# Designing a nanobody against a Pseudomonas reductase C-terminal domain

The target is a reductase C-terminal domain-containing protein from Pseudomonas, and the sequence shown may be just one domain of it. The binding site is made up largely of strand residues, bordered by loops and a little helix. The binder is a nanobody (VHH) of 115 residues.

Target sequence: MPGFWSDQYDWSVQTVGVTTQPPPSASRALACGGRLLFYLDAQQRLQGACGLALGNSVAKDIKLCERLIVARTPLSVTMLNDPECSLKQLLRL

Starting nanobody: EVQLVESGGGLVQAGESLRLSCAASGSISSFLAMGWYRQPPGKQREGVAAIFSNGDALYAESVKGRFAISKANAKNTVYLQMNSLRPEDTAVYYCKVFTFDDGYWGQGTQVTVSS

Folding the sequences together gives this model.
């Protein structure tokens, strides 16, 4: 059988933006079994994000977080904490 | 340099509990999470549980409800409480600190669960 083992059994950390201070203000569970932490500035804009998940499964979410950082839109902690609130929808305003 | 020291492994009977500890020492400029991997005999190393800096945790599906990860921030120490142990939990358990780079690994502690 081809491809018996892969990095998909190993957890990886991916980050974007500023994740050193302050502590994350919001987080959500991911369907893949990982988590995504959101770091907000004083104006409630996303300044950074950190994900830990199997293999590369968090990469899409981290890319969306990068776009949210660039957009500088104030974000609701309640919406960020809600895994049913798509990050892609947050980009659409 | 970061050093990780695991403790608490050993031999137990199925159904019993063990608590693993991992203390991190050295210069940790920042870490994102600490956690545990395990390598069962003849199998690949797999993630078991991890705890983020804010206290949020994640678990491998095979250990949910039986294992609990926690931390003591003042000591840079993470704990893995392993309840209702089964022979398939037999493995070398490794502590890991997740950083921006690849992170740091402990030397491993053996856990053996007899039937």

Every structure here, and every gain, loss or tie, is computed rather than measured. Residues are numbered sequentially along each chain, not by an antibody numbering scheme. Each candidate carries one new substitution and is compared with the best design so far, which at first is the starting nanobody.

## Candidate 1

Q: What does N54T, in CDR2, do to predicted binding?

A: It leaves predicted binding about the same. The binder's Asn54 only grazes target Pro24, Ser27 and Leu37, and threonine keeps a light touch on Pro24 and Leu37. Elsewhere, binder Glu46 and Gly47 gain contacts with target Tyr9, and binder Phe100 with target Thr19, without any net benefit. Position 54 seems peripheral enough to accept either small polar residue. The starting design stays.

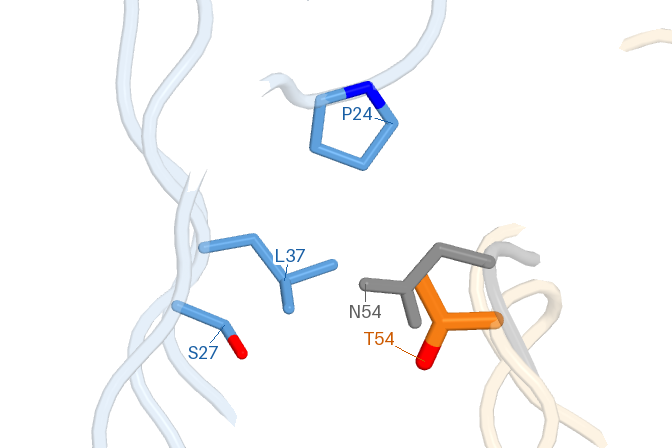
N54T beside target Pro24, Ser27 and Leu37, with the old side chain in gray, the new one in orange and the target's residues in blue. Dashes in these pictures mark polar contacts in a single prediction; a bond that most other predictions lack is treated as absent in the text.

## Candidate 2

Q: How does F98V, in CDR3, fare?

A: The result is a large predicted loss. The binder's Phe98 lies against a hydrophobic patch formed by target Trp11, Val13 and Leu52. With valine, the complex cannot be modelled reliably, so its new contacts are unknown. Valine is hydrophobic too, but it is probably too short to cover what the ring covers. Phe98 is kept.

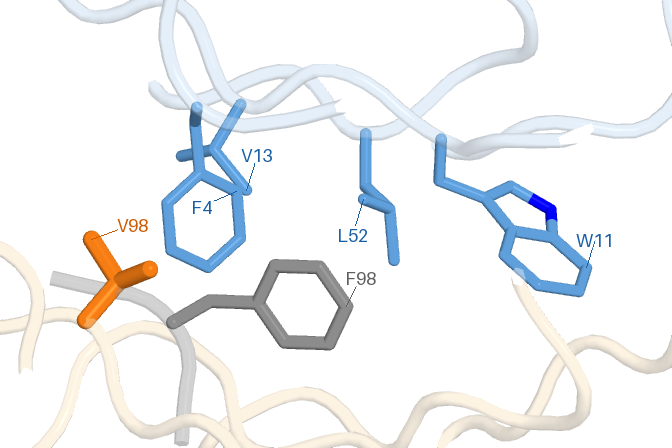
F98V with target Phe4, Trp11, Val13 and Leu52.

## Candidate 3

Q: What follows from L58Q in CDR2?

A: This candidate is predicted to bind worse. Binder Leu58 rests on target Trp11, Gly34 and Leu52, while the glutamine variant has no dependable binding pose. A polar amide is likely a poor partner for this mostly nonpolar surface, which offers little to replace its hydrogen bonds with water. Leucine remains.

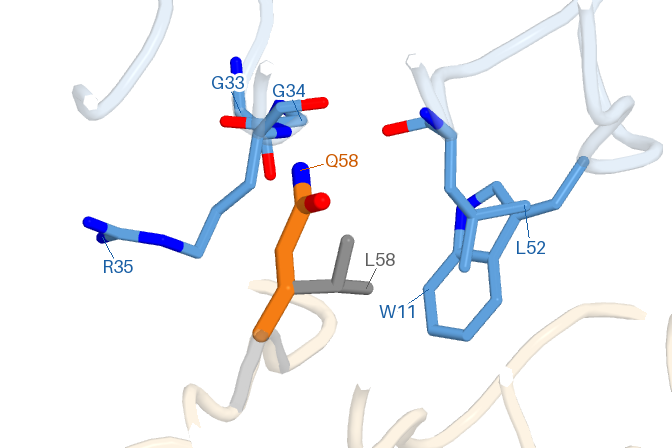
L58Q, laid onto the earlier design's pose, with target Trp11, Gly33, Gly34, Arg35 and Leu52.

## Candidate 4

Q: What is the effect of F98K in CDR3?

A: It is predicted to weaken binding. Lysine replaces the ring that covers target Trp11, Val13 and Leu52 with a flexible, charged chain, and the model no longer settles on a trustworthy pose. Losing the broad aromatic face is a plausible cause. The loss is smaller than with valine, a difference the contacts cannot explain. The substitution is dropped.

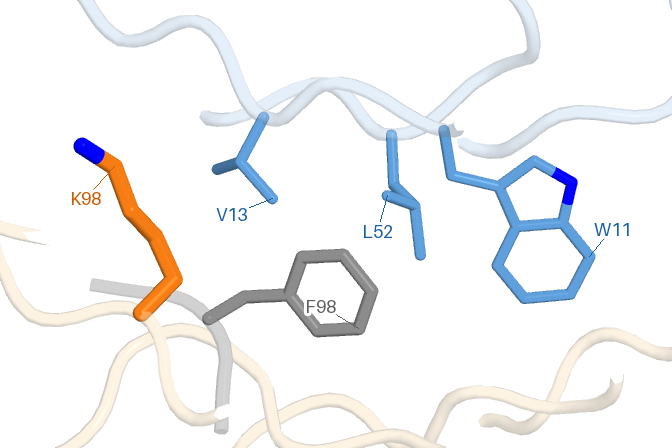
F98K with target Trp11, Val13 and Leu52.

## Candidate 5

Q: How does A50N, in CDR2, compare with the best design so far?

A: It underperforms in silico by a wide margin. The methyl group of binder Ala50 sits against target Trp11, and with asparagine the placement of the nanobody becomes uncertain. There may be too little room for a larger side chain, and a polar one may also be hard to bury against the tryptophan. Ala50 stays.

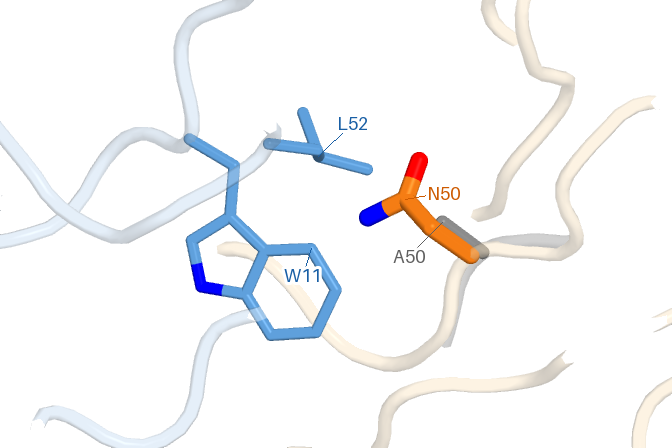
A50N with target Trp11 and Leu52.

## Candidate 6

Q: What happens with F98Q in CDR3?

A: The nanobody is predicted to bind much worse. Glutamine yields no reliable pose in place of the one where Phe98 meets target Trp11, Val13 and Leu52. Small hydrophobic, charged and neutral polar replacements have now all lost ground here, which suggests that the size and flat shape of the ring matter. Phe98 is retained.

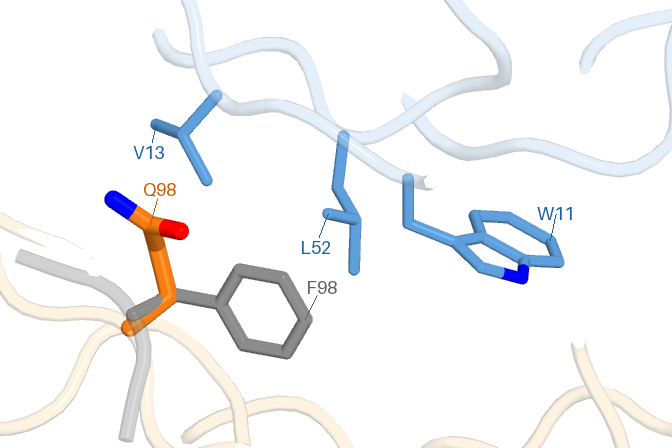
F98Q with target Trp11, Val13 and Leu52.

## Candidate 7

Q: Where does A33R, in CDR1, leave the design?

A: It brings a large predicted loss. Binder Ala33 only brushes target Leu52, and the arginine variant cannot be placed on the target with confidence. A light contact need not mean spare room: a long, charged side chain here probably crowds the neighboring hydrophobic interface. The starting design is still the best so far.

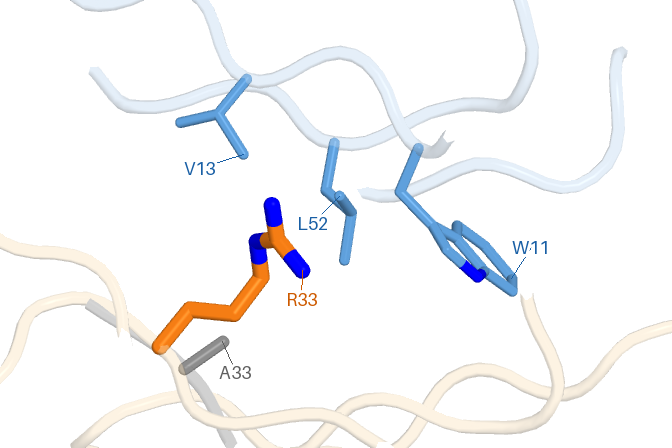
A33R with target Trp11, Val13 and Leu52.

## Candidate 8

Q: How does D56T, in CDR2, affect the prediction?

A: Binding is predicted to weaken. Binder Asp56 hydrogen-bonds to target Ser27 and lies against target Arg35, with which it forms a salt bridge. The threonine variant has no convincing pose. Threonine can make hydrogen bonds but has no charge, so losing the salt bridge is a likely cost. Asp56 is kept.

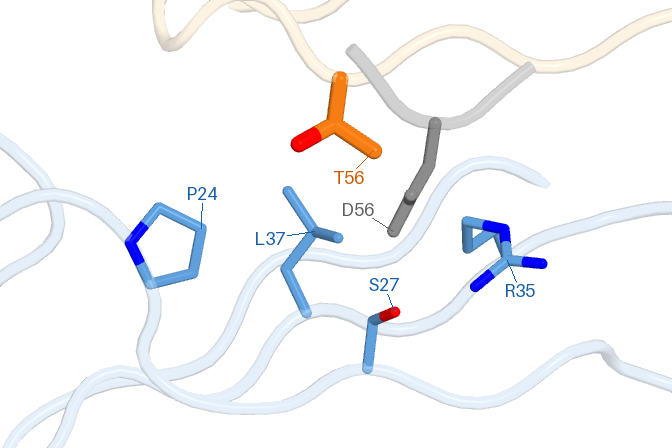
D56T with target Pro24, Ser27, Arg35 and Leu37.

## Candidate 9

Q: What comes of F100L in CDR3?

A: It gives a predicted gain. Binder Phe100 contacts target Thr15, and leucine preserves that contact. In addition, Leu32 in the binder's CDR1 now reaches Thr15. The smaller side chain may let the two loops settle together around the threonine while still offering it a nonpolar surface. F100L is carried forward in the new best design so far.

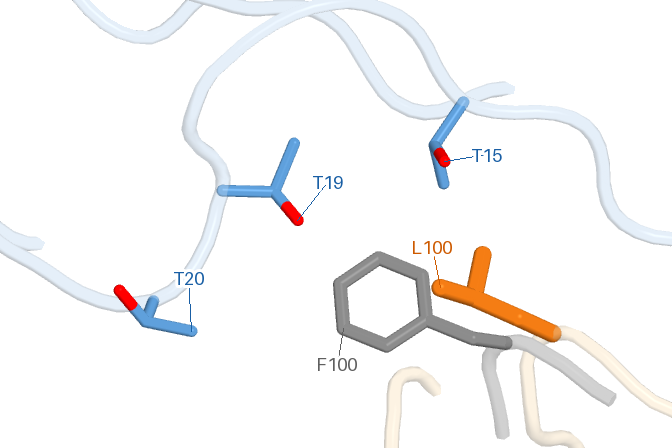
F100L with target Thr15, Thr19 and Thr20.

## Candidate 10

Q: With Leu100 in place, what does F52L in CDR2 do?

A: It is predicted to strengthen binding. Binder Phe52 touches target Arg35, Leu37 and Leu52, whereas the new leucine touches only the two target leucines. Nearby, binder Tyr37 gains packing against target Trp11, and binder Asn54 shifts from target Pro24 to Leu37. Binder Phe98 loses its contact with target Leu52.

With contacts both gained and lost, the cause is uncertain, but a compact aliphatic side chain may fit the pair of leucines more comfortably than a ring. The best design so far becomes F52L/F100L.

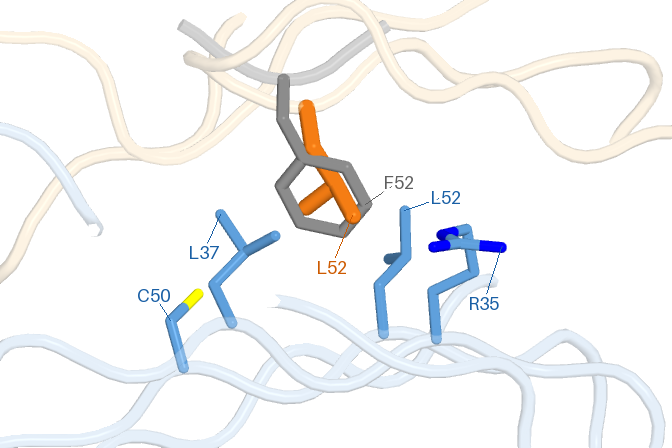
F52L with target Arg35, Leu37, Cys50 and Leu52.

## Candidate 11

Q: How does N54T fare in the F52L/F100L background?

A: Predicted binding is essentially unchanged. Binder Asn54 now rests on target Leu37, and threonine touches both Leu37 and Pro24. The binder's Leu52 also picks up target Arg35. As in the starting design, added contacts bring no clear advantage, consistent with a tolerant position at the rim. Asn54 stays.

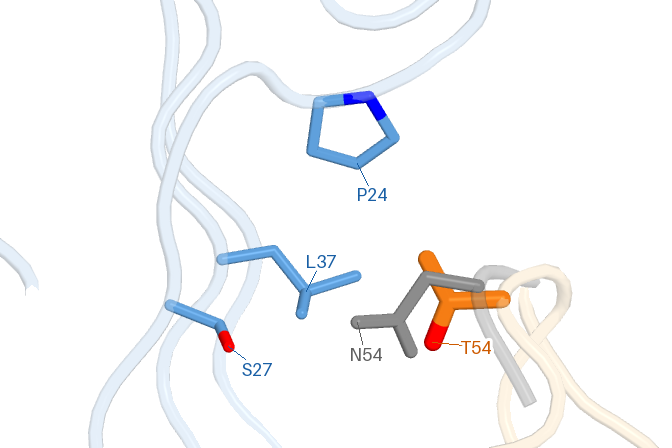
N54T with target Pro24, Ser27 and Leu37.

## Candidate 12

Q: What is the outcome of A57P in CDR2?

A: The two designs are about level in silico. Alanine and proline at binder position 57 both make only glancing contact with target Arg35. Proline restricts the backbone, but this position apparently accepts the restriction without profiting from it. The substitution is not carried forward.

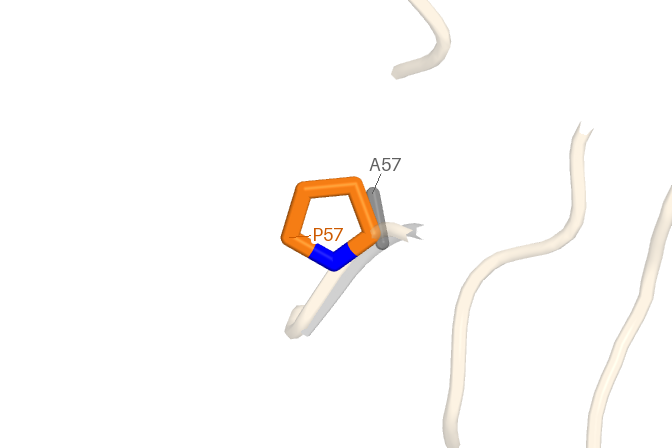
A57P, with no target residue close enough to be drawn.

## Candidate 13

Q: How does D102G, in CDR3, perform?

A: It outperforms the best design so far in silico. Neither aspartate nor glycine at binder position 102 makes a lasting contact with the target, so direct contacts do not explain the gain. The new interaction is elsewhere: a backbone hydrogen bond from framework Trp36 to target Trp11. Removing a charge or making CDR3 more flexible might let the nanobody seat differently. F52L/F100L/D102G is carried forward.

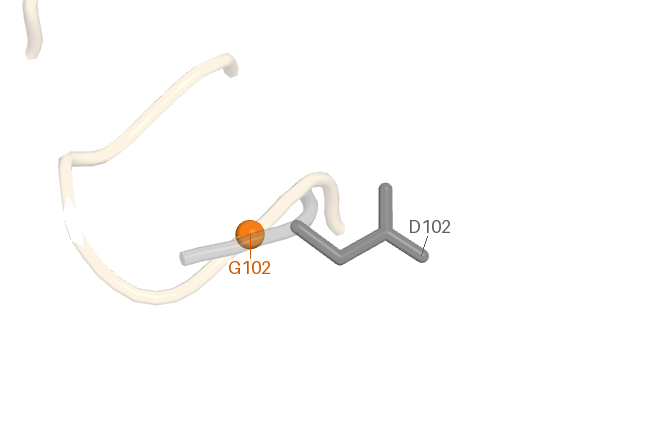
D102G, with no target residue near enough to be shown.

## Candidate 14

Q: What does D56R, in CDR2, do to this design?

A: It is predicted to bind far worse. Binder Asp56 pairs with target Ser27 and Arg35, and arginine in its place leaves no credible pose. The substitution would put a bulky positive group beside the positive Arg35. A plain loss with neutral threonine and a large one with arginine both fit a preference for negative charge, though the backgrounds differ. Asp56 remains.

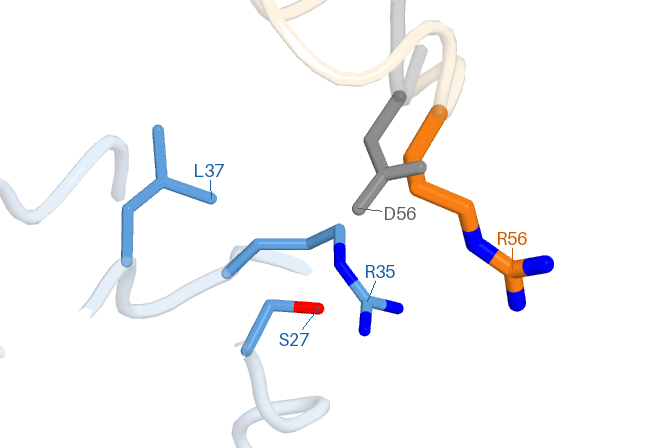
D56R with target Ser27, Arg35 and Leu37.

## Candidate 15

Q: What is the result of F98I in CDR3?

A: A large predicted loss follows. In this background binder Phe98 contacts target Trp11 and Val13, but isoleucine reaches only Val13. The hydrogen bond from binder Trp36 to Trp11 also disappears, as does the contact of binder Ala50 with target Leu52. The binder's Leu52 gains target Arg35, which does not make up the difference. Hydrophobicity alone seems insufficient at position 98, where the ring's reach to Trp11 appears important. Phe98 stays.

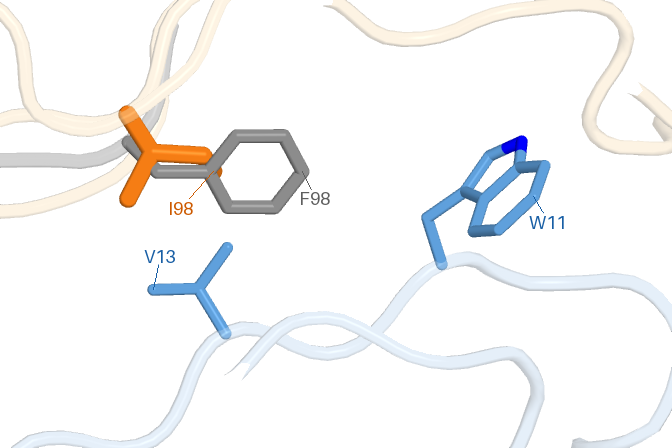
F98I with target Trp11 and Val13.

## Candidate 16

Q: How does L58M, in CDR2, turn out?

A: It underperforms in silico. Methionine touches the same target residues as binder Leu58: Trp11, Gly34, Arg35 and Leu52. Elsewhere, binder Lys96 gains a salt bridge with target Asp10, binder Leu52 meets target Arg35, and binder Phe98 regains target Leu52. However, binder Trp36 loses its hydrogen bond to Trp11, and binder Ala50 loses target Leu52.

These contacts do not clearly explain the loss. Since glutamine and methionine are both longer and more flexible, leucine's compact, branched shape may simply fit best. Leu58 is kept.

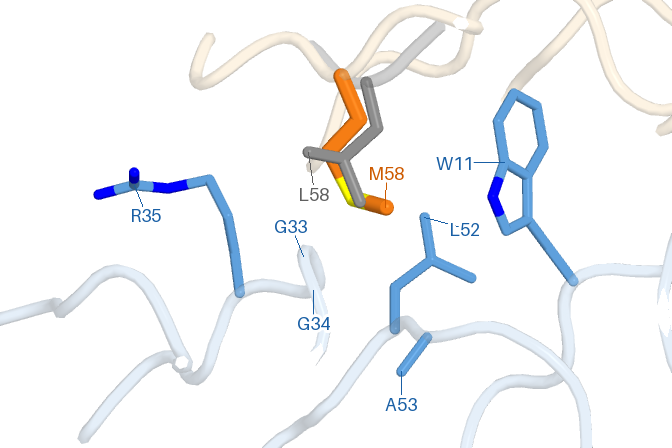
L58M with target Trp11, Gly33, Gly34, Arg35, Leu52 and Ala53.

## The final design

The best design overall is F52L/F100L/D102G, from candidate 13. It is predicted to bind far better than the starting nanobody, and its interface is modelled with confidence.

Final nanobody: EVQLVESGGGLVQAGESLRLSCAASGSISSFLAMGWYRQPPGKQREGVAAILSNGDALYAESVKGRFAISKANAKNTVYLQMNSLRPEDTAVYYCKVFTLDGGYWGQGTQVTVSS

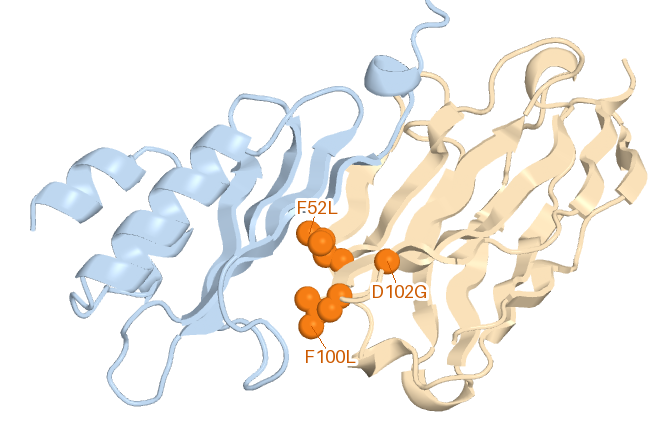
The whole final complex, with the target in pale blue, the binder in pale orange and the side chains that differ from the start as orange spheres.

## What this target wants from a binder

The predictions favor close nonpolar packing around target Trp11, Val13 and Leu52. On the binder, that means an aromatic phenylalanine at 98, a small alanine at 50 and a branched leucine at 58, with alanine kept at 33. Leucine is favored over phenylalanine at binder position 52, facing target Leu37 and Leu52, and at 100, near target Thr15. Beside this core, the predictions favor aspartate at 56 to pair with target Arg35 and Ser27.

The framework also carries part of the modelled interface, although no substitution tests it. Binder Trp36 and Tyr37 engage target Trp11, Tyr37 also bonds to Asp10, Gln44 meets Trp5, and Glu46 and Gly47 meet Tyr9. Binder Leu32 in CDR1, likewise untested, covers target Val13, Thr15 and Cys50.

Glycine is favored over aspartate at binder position 102, apparently through an indirect effect, while 54 and 57 tolerate the substitutions tried. The predictions argue against removing the ring at 98, putting larger polar or charged side chains at 33 or 50, exchanging Leu58 for a longer flexible residue, and removing or reversing the charge at 56.